Reshaping a nanobody against a LysR family regulator

The target is a LysR family transcriptional regulator from Pseudomonadota, possibly just one domain of it.

Target sequence: MKMDPDWDLYRSFLAVLDEGSLSGAARALGLAQPTIGRHVDALEQALGLELFTRSQHGLAPTDAALELRPYAQSL

Starting nanobody, numbered sequentially along the chain: QVQLQESGGGLVQPGGSLRLSCAASGSISDFISTGWYRQPPGKQREWVATIIGEDFLIYADSVKGRFAISRDNAKNTVYLQMNDLKPEDTAVYYCNAVVNGRLSWGQGTQVTVSS

In silico complex, binder last:
């Protein structure tokens, strides 16, 4: 049984980190914004980590998200 | 469904060490992620450290270099070794784990760092 979530989830996570918003990540990946949102939520659930805090101005990364970035990039 | 039980908390002087244990009721070899959080007095719970899979370790900046998370699959236990403890490390420490898409929490163990 493999421990890692689907690579699609990590790809969406990295796009949100890079773009600073769900909508920016959606444009960068050619996906619908709700799909990006579901990927981030699924990754958070799979890892038991809060990766972004929500605001009306977009998503801000948590310390855990910044520490996870190198792992996600190596995939 | 998975039960987690922390132990190893206590009173320790600044500069001292403690090792916390998080014993699981099921095999931890299937855990996707396990981690430690703490709730200081009067503050919100904050993330401390996480193991993803067997060996990818991440730490909050405030504990890097002082704390070490590890797991022992044979004992179904996750550990948090805490060295060079400071008064600001005083908190209730909780472990958590994700199994089959469900997050489970322990009941917590008190760590108090005081002269």

Every structure and binding effect described here is computed, not observed in an experiment.

The first variant, T50Y with N96S, is predicted to be a weaker binder than the starting design. T50, in the nanobody's CDR2, rests against the target's L49, and the larger tyrosine reaches that same leucine without finding another partner. In CDR3, N96 grazes the target's G48, while the shorter serine makes no lasting contact. Elsewhere, the binder's I52 picks up the target's L68, but its D61 comes close to the target's D63, pairing two negative charges. Either change could be behind the loss. The starting design remains the reference, the best design so far and the one each new variant is built on and compared with.

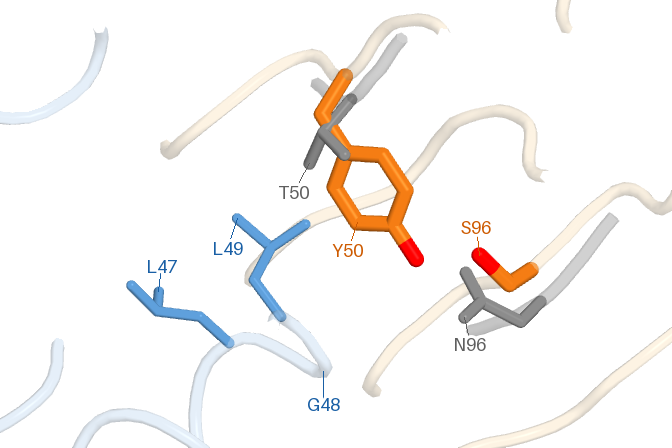
T50Y and N96S near the target's L47, G48 and L49, with old side chains in gray, new ones in orange and target residues in blue. Only one of the repeated predictions is pictured each time, with dashes for its possible hydrogen bonds; the text goes by what most predictions agree on, which may be fewer bonds.

Put simply, S33R is expected to make this binder stick much less tightly. S33, in CDR1, lies against the target's L47 and forms a hydrogen bond to its backbone. With arginine there, the nanobody has no reliably predicted position on the target. A serine that reaches the target's main chain must sit very close to it, so the likely problem is that a long, charged side chain has nowhere to go. Serine stays.

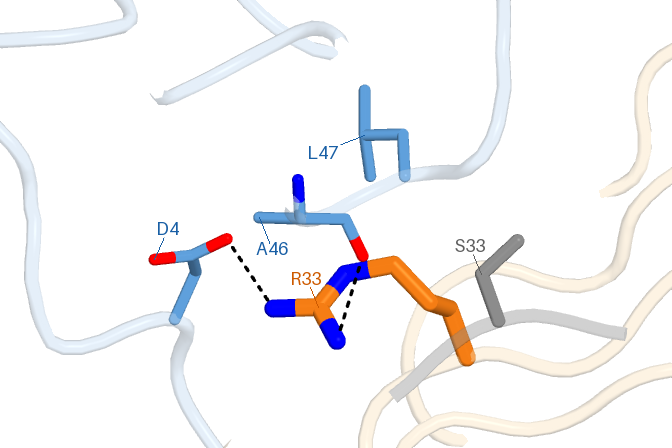
S33R with the target's D4, A46 and L47.

Here is the prediction for R102V: binding is up. Neither arginine nor valine at this CDR3 position keeps a steady hold on the target, and the only new interaction is an unfavorable-looking approach of the binder's D61 to the target's D63. The contacts do not explain the gain. Valine might influence how the loop sits, but that is a guess. R102V goes into the reference.

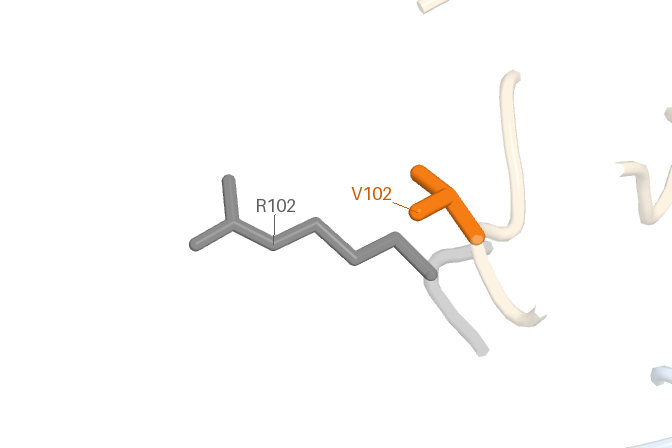
R102V, with no target residue near enough to be drawn.

Variant V98R behaves as a poorer binder in the prediction. V98, also in CDR3, makes nonpolar contact with the target's A46 and L47. Arginine keeps A46, gives up L47 and reaches Q45, where it forms a hydrogen bond to the backbone. That new bond is not enough, perhaps because a long, flexible side chain is costly to hold in a spot that suits a compact one. The reference keeps its valine.

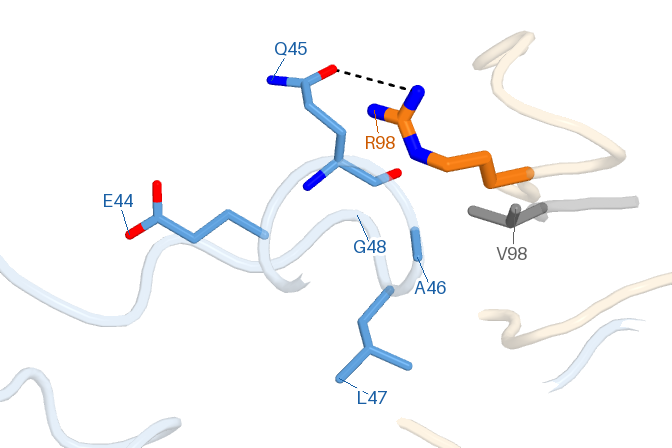
V98R beside the target's E44, Q45, A46, L47 and G48.

Together, F56I and Y59T are predicted to tighten the binder's grip. Both are in CDR2. Isoleucine leans on the target's Y71 as phenylalanine did, and position 59 only brushes the target's E67 with either side chain. The differences show up around them. The binder's I52 trades the target's Y71 for L47, and its I58 gains L68. T50 lets go of the target's L49, and the binder's D61 is no longer close to the target's D63. Smaller side chains may let the loop settle more comfortably against the target's helices, though the credit cannot be split between the changes. Both are carried forward.

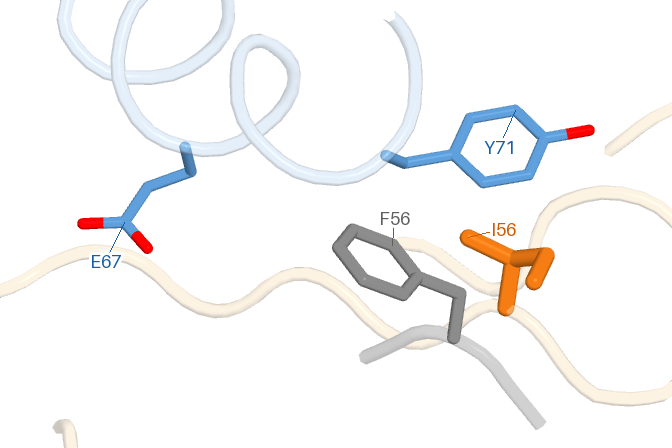
F56I with the target's E67 and Y71.

For S33T, the computed call is that binding is flat. Threonine keeps serine's hydroxyl group, and with it the hydrogen bond to the backbone of the target's L47, while still touching that residue. The binder's W47 loses the target's L49 and its V98 loses A46, at no clear overall cost. There seems to be room for an extra methyl group but no reward for it, so the reference is unchanged.

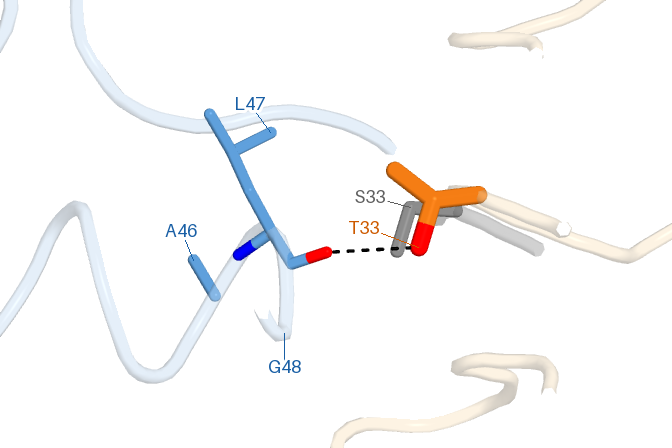
S33T next to the target's A46, L47 and G48.

Variant V98F comes out as a badly compromised binder in the modelling. In the current reference, valine sits against the target's A46. Phenylalanine meets Q45 instead, the nanobody shifts on the target, and the binder's I58 loses its contact with the target's L68. Arginine and phenylalanine have very different chemistry yet both do worse here, which points to size as the problem. A rigid ring may be especially hard to fit without moving the whole binder. The change is dropped.

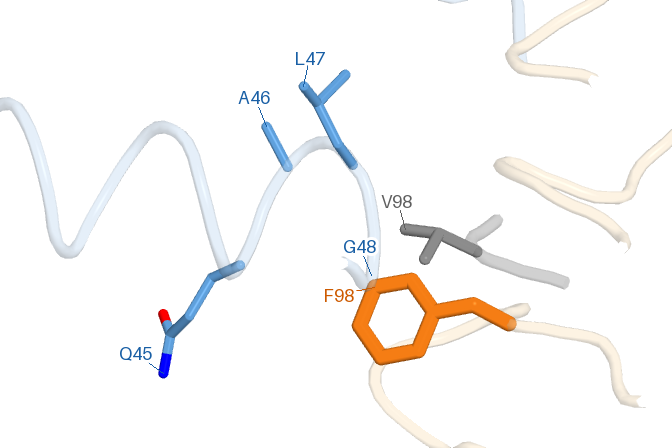
V98F beside the target's Q45, A46, L47 and G48.

In short, pairing S33R with I56Y is expected to loosen binding greatly. The reference has S33 bonded to the backbone of the target's L47 and I56 against its Y71, but the variant yields no trustworthy arrangement from which to read new contacts. S33R had the same effect alone, so it is probably enough to account for this result, and we learn little about tyrosine at 56. Neither change is kept.

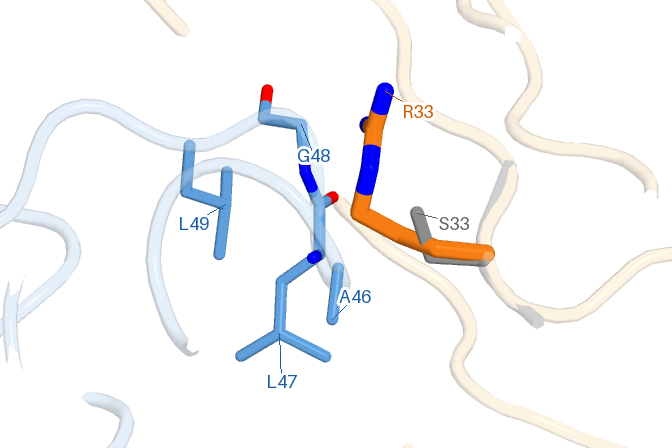
S33R near the target's A46, L47, G48 and L49, with the variant laid onto the earlier design's pose.

The prediction for S33Y with I56F is that binding is sharply down. The same two contacts are at stake, with the target's L47 and Y71, and again the nanobody cannot be placed with confidence. Phenylalanine at 56 was compatible with a well-defined complex in earlier designs, so suspicion falls on tyrosine at 33, although it is not tested alone. It has a hydroxyl like serine, but carries it at the far end of a bulky ring. The reference stands.

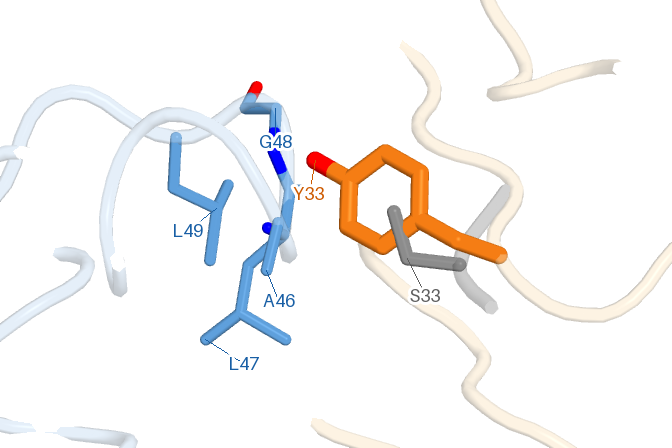
S33Y near the target's A46, L47, G48 and L49, with the variant overlaid on the earlier design's pose.

Variant S33Y with V98M is modelled as a far weaker binder. These changes enlarge two side chains that meet neighboring target residues, S33 at L47 and V98 at A46, and no dependable binding position emerges. Crowding is a plausible cause. Since the other variant with S33Y also lost its footing, methionine's own effect is unknown. Both changes are discarded.

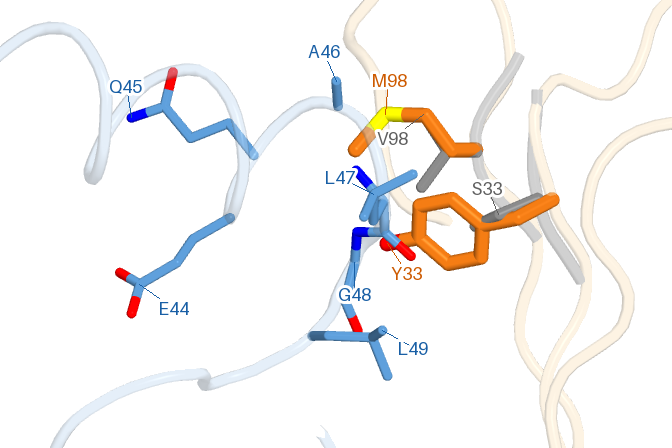
S33Y and V98M along the target's E44 to L49, with the variant placed on the earlier design's pose.

Put simply, I32E should make this binder stick more tightly, according to the prediction. This CDR1 position only skims the target's A46, as isoleucine or as glutamate, and no new salt bridge or hydrogen bond appears. The contacts leave the gain unexplained. One possibility is that a polar side chain is more at home than a greasy one at the edge of the interface. I32E joins the reference.

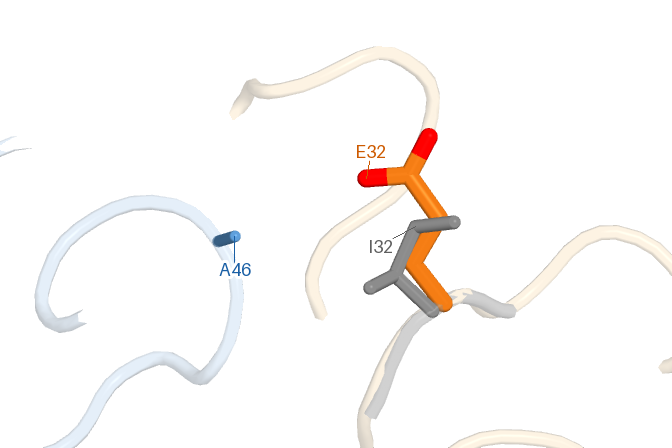
I32E and the target's A46.

Here is the computed call for S33N: binding is down. Asparagine still touches the target's L47, but its hydrogen bond goes to the backbone of A46 instead of L47. The binder's V98 loses A46, while its Y37 gains a hydrogen bond to the backbone of the target's E50, and its T50 and I52 regain the target's L49 and Y71. Added contacts evidently do not guarantee a better design. Taken with the other variants at 33, this suggests that the site wants a short side chain with a hydroxyl close to the main chain. Serine is retained.

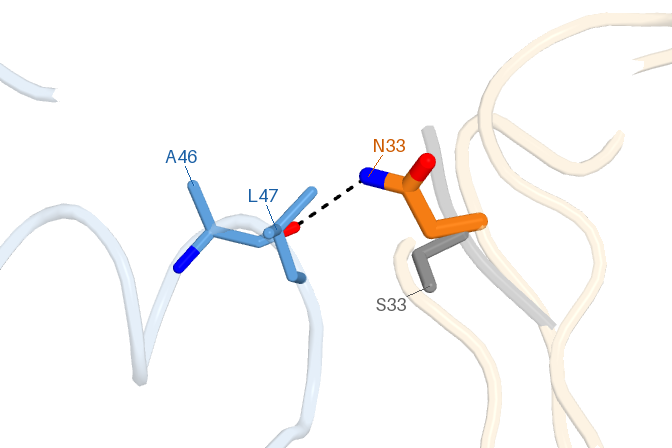
S33N beside the target's A46 and L47.

Variant E32Q with V98S is predicted to be an improved binder. Glutamine at 32 settles against the target's A46, which glutamate had only skimmed. Serine at 98 keeps valine's contact with A46 and adds a hydrogen bond to the backbone of the target's Q45. Arginine bonded to that backbone too, but serine manages it without the bulk. Elsewhere, the binder's S33 adds a hydrogen bond to the backbone of A46, its Y37 bonds to the backbone of the target's E50, and its I52 recovers the target's Y71. Backbone groups are polar even in nonpolar residues, which may be why small polar side chains suit this stretch. Neither change is tested alone, and the pair enters the reference together.

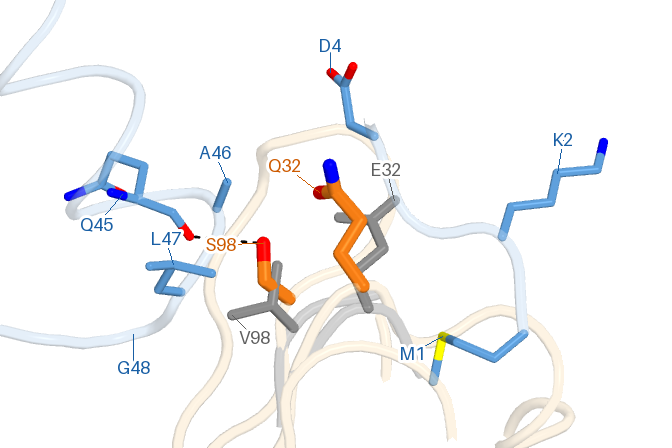
V98S and E32Q with the target's M1, K2, D4 and Q45 to G48.

Simply put, L103K is expected to make the binder hold on far less tightly. L103, in CDR3, lies against G48 in a loop of the target. Lysine keeps that contact and also reaches the target's Q45, so no lost contact explains the drop. Glycine has no side chain, leaving a patch of backbone that leucine can cover, and lysine may instead bring a charge into this close fit with nothing to balance it. Leucine stays.

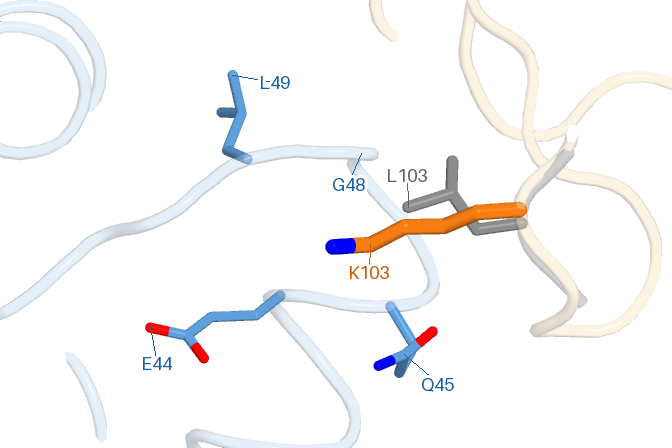
L103K near the target's E44, Q45, G48 and L49.

The predicted verdict on S29T is that binding is level. This CDR1 position has no stable contact with the target as either serine or threonine. A conservative swap outside the contact surface would be expected to matter little, and the reference keeps serine.

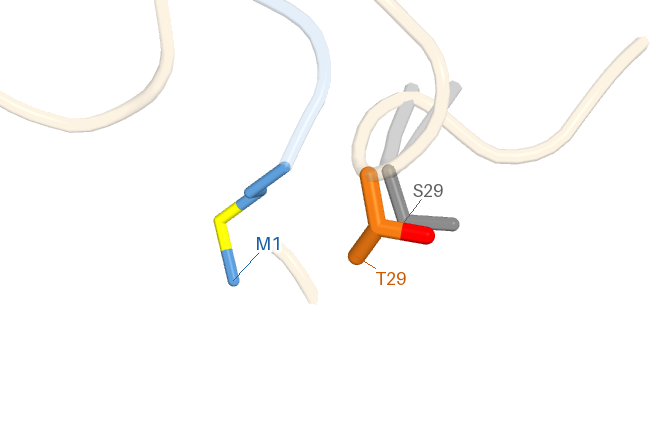
S29T and the target's M1.

Variant D30K behaves, in the prediction, as a binder equivalent to the reference. The change reverses a charge in CDR1, but neither aspartate nor lysine engages the target consistently, which probably explains the indifference. It is not adopted.

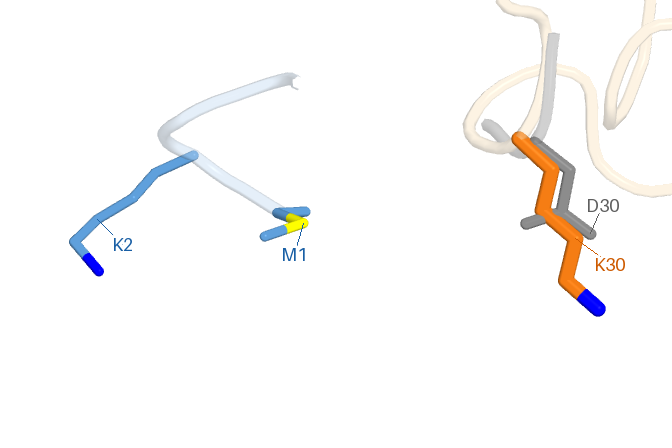
D30K with the target's M1 and K2.

The best design overall is therefore the reference reached with E32Q and V98S. Relative to the start it carries I32Q, F56I, Y59T, V98S and R102V. It is predicted to bind far better than the starting nanobody, and its interface is modelled with confidence.

Final sequence: QVQLQESGGGLVQPGGSLRLSCAASGSISDFQSTGWYRQPPGKQREWVATIIGEDILITADSVKGRFAISRDNAKNTVYLQMNDLKPEDTAVYYCNASVNGVLSWGQGTQVTVSS

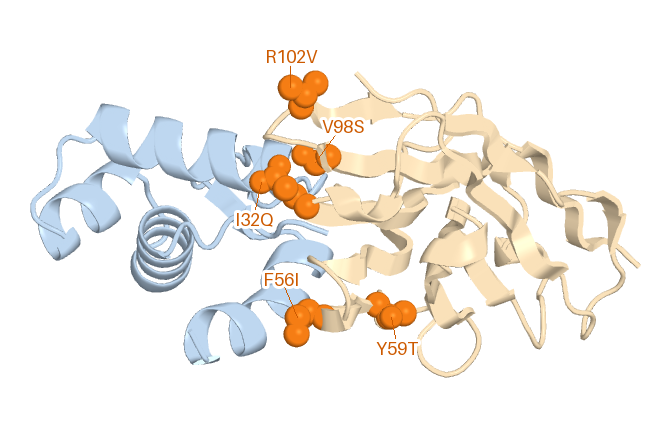
The whole final complex, with the target in pale blue, the binder in pale orange and the side chains that differ from the start as orange spheres.

What the predictions favor against this target is, first, a close polar fit to its backbone from Q45 to E50, where a helix runs into a loop. The binder's S98 forms a hydrogen bond to the backbone of Q45, S33 to those of A46 and L47, N96 to that of G48 and Y37 to that of E50. Position 33 does best with serine or threonine. Position 98 favors a small side chain, with serine alongside Q32 the best combination tried. The binder's Q32 rests on the target's A46, and its L103 covers G48.

The predictions also favor nonpolar side chains over the rest of the site. The binder's framework residue W47 spans the target's L49, D63, A64 and E67. In CDR2, I52 meets the target's L47 and Y71, I56 meets Y71, and I58 meets E67 and L68. The target's E67 also forms a salt bridge with the binder's K64, although the binder's like-charged D61 remains nearby and is never changed.

The things to avoid, by these predictions, are side chains larger than threonine at 33, bulky ones at 98 and lysine in place of L103. The changes tried at 29 and 30 make little difference, while valine at 102 is favored over arginine for reasons the contacts do not reveal.